# Nanobody substitutions against pyrimidine 5'-nucleotidase YjjG

Target, bacterial pyrimidine 5'-nucleotidase YjjG: MTRAILFDFGGTLDADGLHWSDRFARAYRQAGRPVEADRFWAAFVAAERALANRDLRGQSLRTLLELQVRLQMEALGWLGPPGELMSGEGPATLADALCQTVVDFCYEAAAACLRRNRSVLAELRARSYRLGIVANFSGNLGDVCQEFGLMDFLDVIVDSTVEGVAKPDPRIFQRALDRLGLPPSACWFVGDSLEKDIVPAHRLGLRTVWIVPAEKGPAAHPAADVVIHRLPDVLTVVPR

Starting nanobody, numbered sequentially along its chain: EVQLVESGGGLVQAGGSLRLSCVASGINSNLDFMAWYRQPPGNERDWVATIESGGTEYADSVKGRFTVSRDNAKNTLYLQMNSLEPEDTATYYCWDLLRRIWGQGTLVTVSS

A model of the two together, with the target as the first chain:
Amino acid sequence: MTRAILFDFGGTLDADGLHWSDRFARAYRQAGRPVEADRFWAAFVAAERALANRDLRGQSLRTLLELQVRLQMEALGWLGPPGELMSGEGPATLADALCQTVVDFCYEAAAACLRRNRSVLAELRARSYRLGIVANFSGNLGDVCQEFGLMDFLDVIVDSTVEGVAKPDPRIFQRALDRLGLPPSACWFVGDSLEKDIVPAHRLGLRTVWIVPAEKGPAAHPAADVVIHRLPDVLTVVPR
Amino acid sequence: EVQLVESGGGLVQAGGSLRLSCVASGINSNLDFMAWYRQPPGNERDWVATIESGGTEYADSVKGRFTVSRDNAKNTLYLQMNSLEPEDTATYYCWDLLRRIWGQGTLVTVSS
């Protein structure tokens, strides 16, 4: 019987349940310039709103991260006073160094996670699951999947910017199902966001796997059929 | 070309003090953004303290016990470590953000 598993990307395949705002905040701390949590959250939200108006088709993961970090730094007020030029080692040069440092931390963490989780996709494929990704992304989801060698495992890639519709709108999930030619009851959805992934997928009739890192303590929700703590745990949950 | 060299590490009893130095060579400008990190045995490198033109910042675990300072005439960054605890045992590194370079590290061992 044909079966499928659909995955979120950000916070799931690239982060094993770690929210990207937390990953960025950790990166700023490790670059030597920590930011208070509420202030960083405000900057992160502002940056993501600005990013939503961009189309990054053809662009690498690093290019996306550079834009995200620059938008965050802009919202934090770190890109220098308006209209001022500084000598050689001024704010613009230091801002570039900070940006590159934060991007390096984030890129290396995401890349390591994606490389590990590629093995999970390969195993699920060996179990005859069809695989897909449904993500709120910037138009370059396919490019990033190509960058990390995931394309050979994926039957469908649904990028909200390409589709013009985003999670939690059920239409984005339905497009993935339609391209697979499968009913919701034949599909699992694996994601880290209760609101964007788990609740809407459950309502549509998919079986749901909610990734919640173990350090966040016990987690449960009526819309989550299974809770796991890292992506490889999915191999113990879905039928062979 | 540009190098950071830490020194001043060693063995010290709990409650004791040490002063670490980080000498920057190959630089003819001020040290604008410098930081100290530490890597406990078997653990990741973690941020300790930062000094920049806007002031200083410290990790909660060292606040009140450690003081970062610099001497621009000597191109030297300092970390004064007081009231040392066994948990402070680590290799300590200095970091220059502008040039994105690390020093080689200096080992601090705090015995109980």

All structures and binding effects here are computed, and none is measured.

## The binder's CDR2 and CDR3

What does arginine in place of Gly55 in CDR2 do?

Prediction: The modelled interface deteriorates sharply, so the starting design remains the incumbent. Gly55 has no stable contact with the target, and the variant cannot be placed reliably. The contacts do not explain the loss.

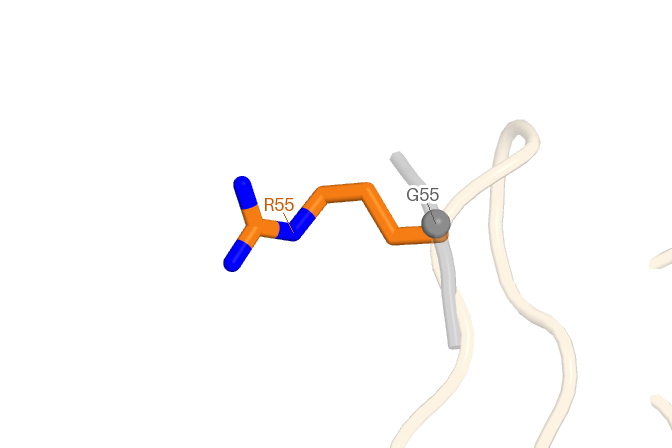
Arginine in place of Gly55, overlaid on the earlier pose, with the old residue gray, the new one orange and no target residue (blue elsewhere) near enough to draw. In every panel, a dashed line is a polar contact in that particular model; the text follows the consensus of the predictions, so the two can differ.

How does glycine in place of Leu97 in CDR3 fare?

Prediction: It is a far poorer predicted binder and is dropped. Leu97 rests against the target's helical Leu94, Ala97 and Leu98. Glycine has no side chain to cover this nonpolar patch, which may be why no dependable pose emerges.

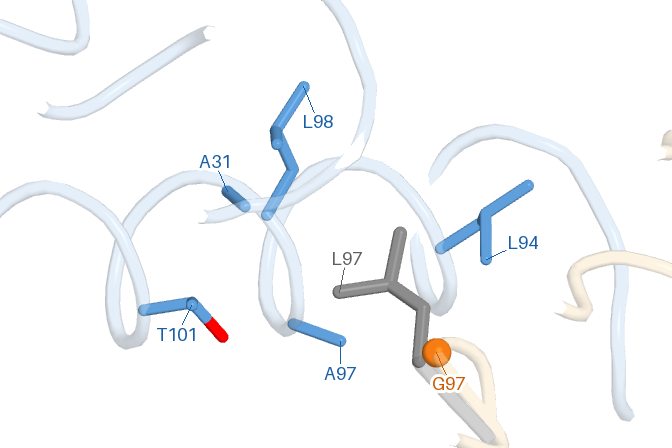
Glycine in place of Leu97, with target Leu94, Ala97 and Leu98.

## Position 33 and other loop sites

What follows from glycine in place of Phe33 in CDR1?

Prediction: This is predicted to weaken binding greatly. The phenylalanine ring lies against the target's Gly32, Arg33 and Leu94, spanning a loop and a helix. Removing it probably leaves a gap, and the pose becomes uncertain.

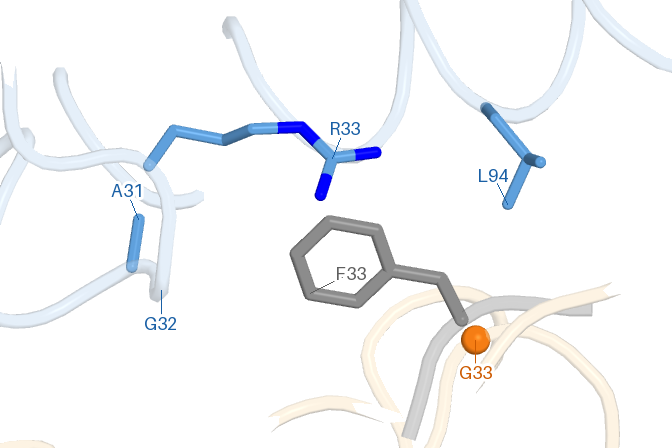
Glycine in place of Phe33, with target Gly32, Arg33 and Leu94.

And tyrosine in place of Phe33?

Prediction: It is far inferior by the score, again without a reliable pose. Tyrosine keeps the ring and adds only a hydroxyl, so the site may lack room or a partner for that polar group. Phe33 stays.

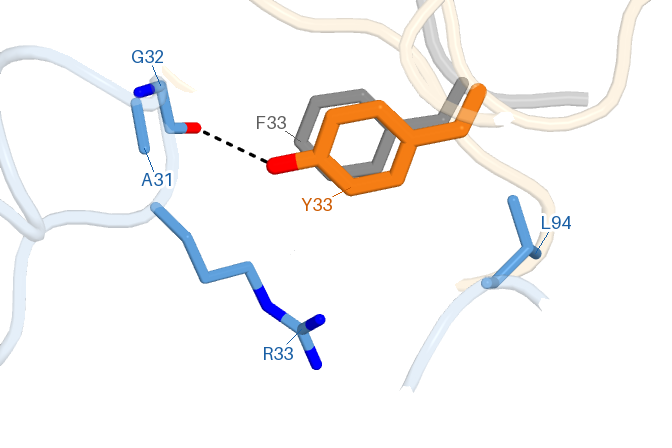
Tyrosine in place of Phe33, with target Gly32, Arg33 and Leu94.

What about leucine in place of Phe33, alanine in place of Thr50 and arginine in place of Leu98?

Prediction: The modelled interface deteriorates badly, and the set is discarded. Besides losing the ring, the binder gives up the hydroxyl of CDR2's Thr50, which hydrogen-bonds to the target's Gly32 backbone. A charge also replaces CDR3's Leu98, which nestles against target Glu89, Thr93 and Leu94. Any of these could account for the unresolved pose.

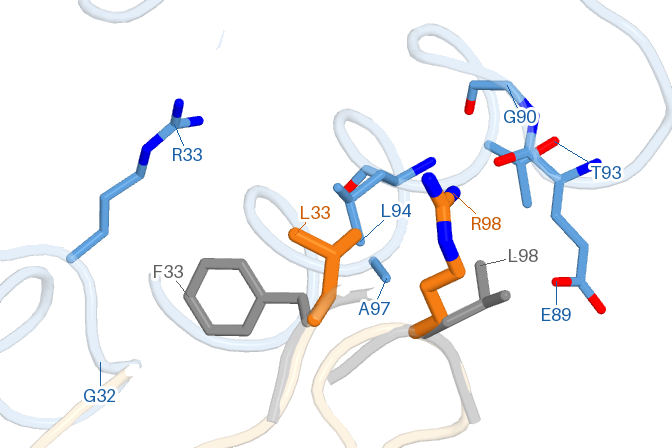
Arginine in place of Leu98 and leucine in place of Phe33, with target Arg33, Glu89, Thr93 and Leu94.

How do asparagine in place of Phe33, isoleucine in place of Leu97 and histidine in place of Arg100 fare together?

Prediction: They give a much poorer predicted binder with no trustworthy pose. In the incumbent, CDR3's Arg100 lies along target Ala97 and Gln100, hydrogen-bonds to Thr101 and forms a salt bridge with Asp104. Histidine, shorter and mostly neutral, is unlikely to do all that, but its effect cannot be separated from the other two.

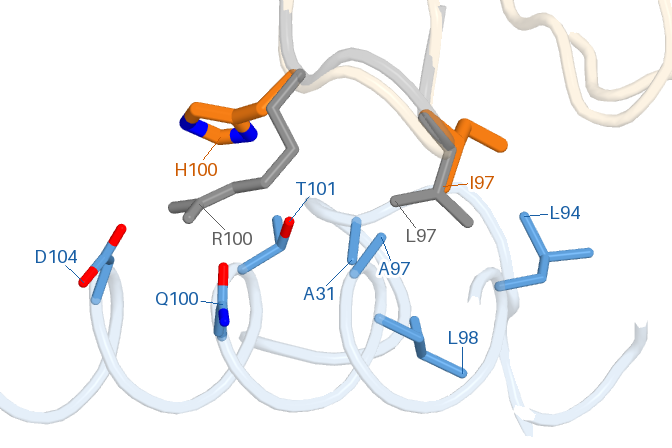
Histidine in place of Arg100 and isoleucine in place of Leu97, with target Ala97, Gln100, Thr101 and Asp104.

What comes of glutamine in place of Phe33, threonine in place of Ala59 and isoleucine in place of Leu97?

Prediction: The trio is predicted to weaken binding severely, leaving the incumbent unchanged. CDR2's Ala59 only grazes target Arg29, whereas the other two positions supply nonpolar packing. A polar amide at 33 is a plausible culprit for the uncertain pose, though this trial does not isolate it.

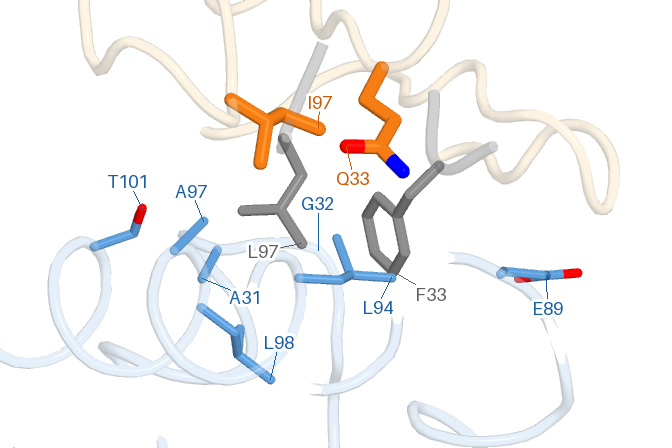
Isoleucine in place of Leu97 and glutamine in place of Phe33, with target Gly32, Leu94, Ala97 and Leu98.

## Polar sites in CDR1 and CDR2

What is the effect of lysine in place of Glu52 in CDR2?

Prediction: The variant is far inferior by the score and is set aside. Glu52 forms a salt bridge with the target's Arg33. Reversing the charge presumably turns attraction into repulsion, and no convincing pose remains.

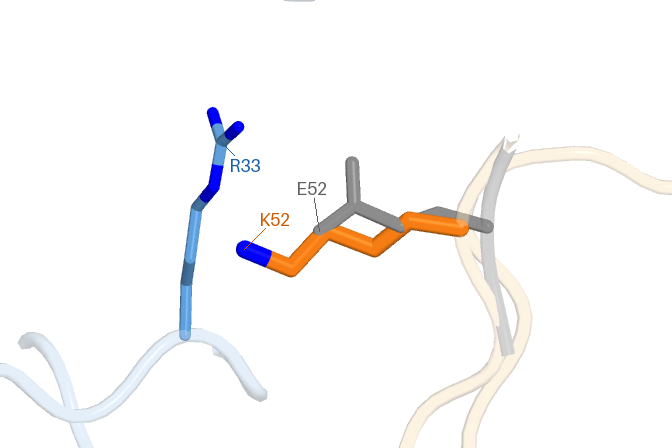
Lysine in place of Glu52, with target Arg33.

How does aspartate in place of Ser29 in CDR1 compare?

Prediction: The modelled interface improves, and this design becomes the incumbent. Ser29 hydrogen-bonds to target Glu89, while Asp29 brings a negative charge near that same acid. Such an exchange would normally be unfavorable, so the contacts do not account for the gain.

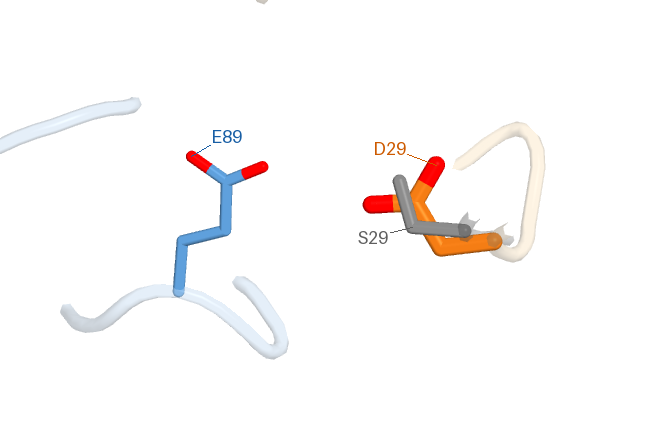
Aspartate in place of Ser29, with target Glu89.

What happens with serine in place of Asp29, arginine in place of Asn30 and glycine in place of Ser53?

Prediction: This is a poorer predicted binder, so Asp29 is kept. The restored serine does not regain its bond to target Glu89, position 30 makes no lasting contact either way, and Gly53 loses serine's faint touch on target Glu84. Undoing the previous gain may contribute, but the three effects are entangled.

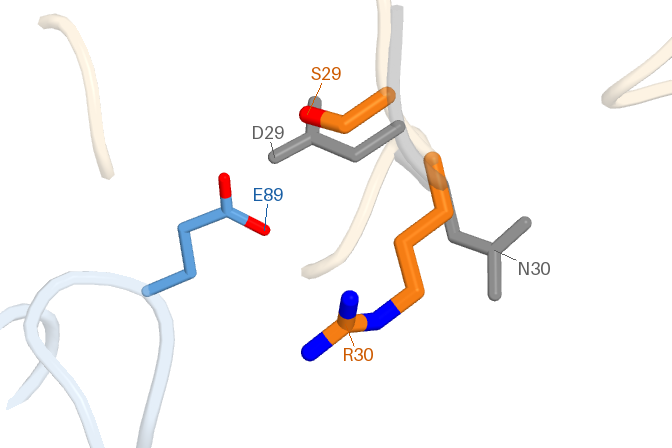
Serine in place of Asp29 and arginine in place of Asn30, with target Glu89.

What about glycine in place of Asn30, arginine in place of Ser53 and serine in place of Gly55?

Prediction: The modelled interface deteriorates drastically, and none of the three is kept. Of the original residues only Ser53 reaches the target, brushing Glu84. With so little contact to lose, altered loop shape or arginine's bulk could explain why the variant finds no clear pose.

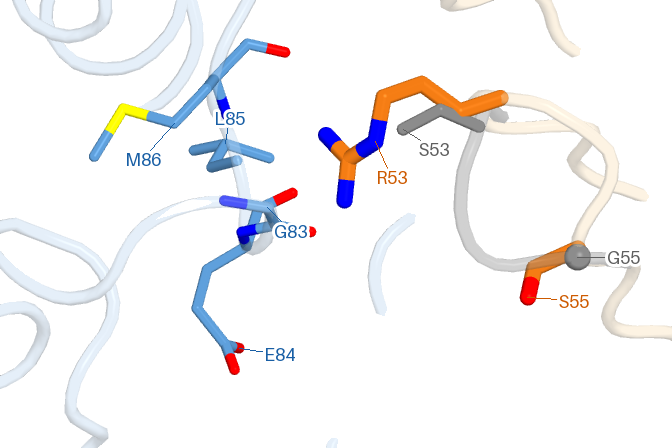
Arginine in place of Ser53 and serine in place of Gly55, with target Gly83, Glu84, Leu85 and Met86.

What does asparagine in place of Glu57 in CDR2 do?

Prediction: It is predicted to strengthen binding and joins Asp29 in the incumbent. Glu57 has no consistent partner, whereas Asn57 lightly meets target Pro34. A shorter, neutral side chain may sit more easily beside this loop, although the new contact is slender evidence.

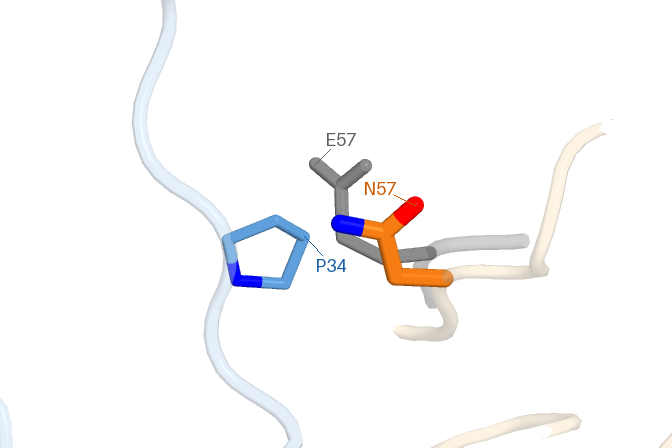
Asparagine in place of Glu57, with target Pro34.

## The loops facing the target's Arg33 and neighboring helix

How do glycine in place of Ser53, arginine in place of Gly55 and glycine in place of Leu97 fare together?

Prediction: The combination is superior by the score, and all three enter the incumbent. Positions 53 and 55 go from no stable contact to Gly53 skimming target Leu94 and Arg55 lying against target Arg33. Arginines can stack despite their like charges. Gly97 trades leucine's packing against target Ala97 and Leu98 for light contact with Ala97 and Thr101.

The pose also shifts. The binder's Phe33 moves from target Gly32 and Arg33 onto Ala97 and Leu98, and its framework Tyr37 packs against Phe105 instead of Gln30. Arg55 and Gly97 each did very poorly alone in the starting design. They may be tolerated now because the ring takes over the patch that leucine vacates, but no single substitution can claim the gain.

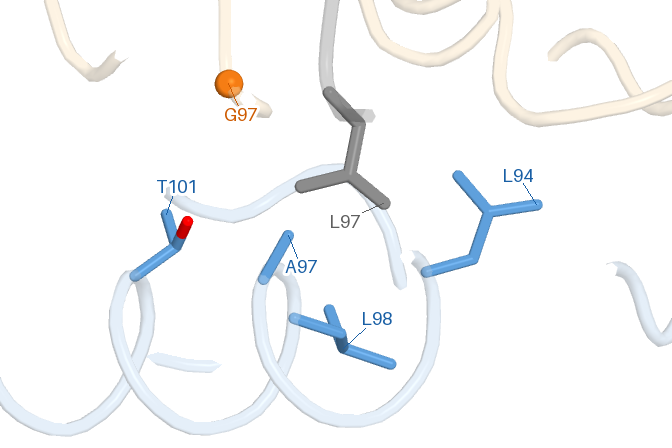
Glycine in place of Leu97, with target Leu94, Ala97, Leu98 and Thr101.

What follows from glutamate in place of Asn30 in CDR1?

Prediction: The modelled interface is essentially unchanged, and the incumbent keeps Asn30. Neither side chain engages the target steadily, which fits the lack of effect.

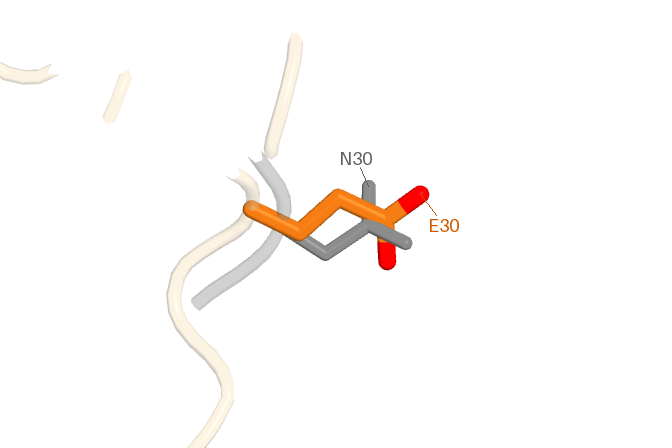
Glutamate in place of Asn30, with no target residue close enough to draw.

How does isoleucine in place of Arg55 compare?

Prediction: It is predicted to weaken binding, so Arg55 stays. Isoleucine removes the like-charge pairing with target Arg33 but also loses the contact. In this pose, arginine's reach and flat end group appear to be worth more than the repulsion costs.

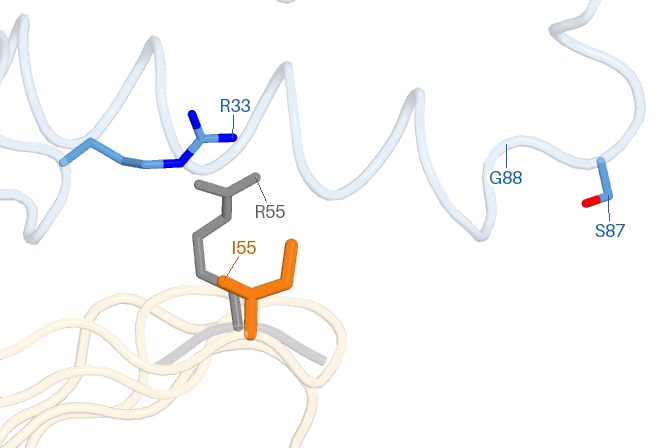
Isoleucine in place of Arg55, with target Arg33, Ser87 and Gly88.

What is the effect of asparagine in place of Phe33?

Prediction: The result is a far poorer predicted binder, lacking a dependable pose, and Phe33 is retained. The ring now covers target Ala97 and Leu98, a nonpolar surface that a small polar amide probably cannot bury as well.

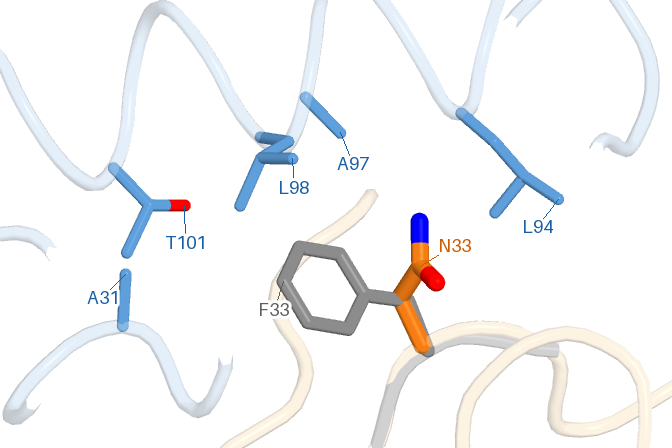
Asparagine in place of Phe33, overlaid on the earlier pose, with target Leu94, Ala97 and Leu98.

## What the target wants from a binder

The best design carries Asp29, Gly53, Arg55, Asn57 and Gly97. It is far superior to the start by the score, and its interface is predicted with confidence.

Final nanobody: EVQLVESGGGLVQAGGSLRLSCVASGINDNLDFMAWYRQPPGNERDWVATIEGGRTNYADSVKGRFTVSRDNAKNTLYLQMNSLEPEDTATYYCWDGLRRIWGQGTLVTVSS

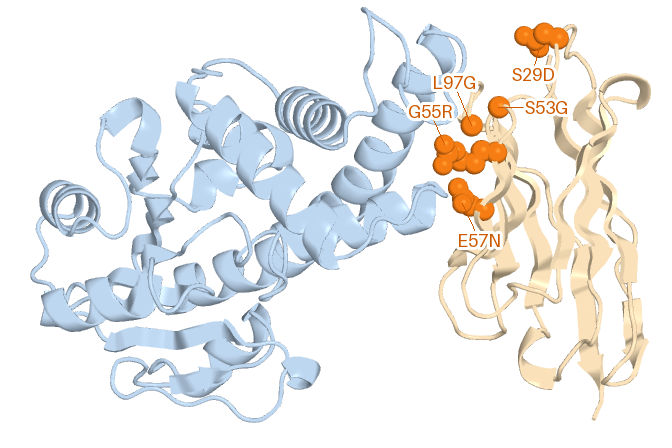
The final complex, with the target pale blue, the binder pale orange and side chains that differ from the start as orange spheres.

Against the target's Ala97 and Leu98, the predictions favor phenylalanine at binder position 33. Beside target Arg33, they favor an acid at 52 and, in the shifted pose, arginine at 55. They also prefer asparagine at 57, which ends up hydrogen-bonded to the target's Gly32 backbone, and aspartate at 29, for reasons that remain unclear.

The binder's Arg100 supplies a positive charge for target Asp104, though it is never varied alone. Several untested residues also carry the modelled interface. Binder Asp46 pairs with target Arg29, while the aromatic Tyr37, Trp47 and Trp95 cover target Phe105, the stretch from Arg29 to Pro34, and Thr101, respectively.

The predictions argue against replacing Phe33, even with tyrosine, and against putting lysine at 52. They also discourage introducing Arg55 or Gly97 alone into the starting design, since these are favored only in combination, alongside Gly53 in a design that already has Asp29 and Asn57.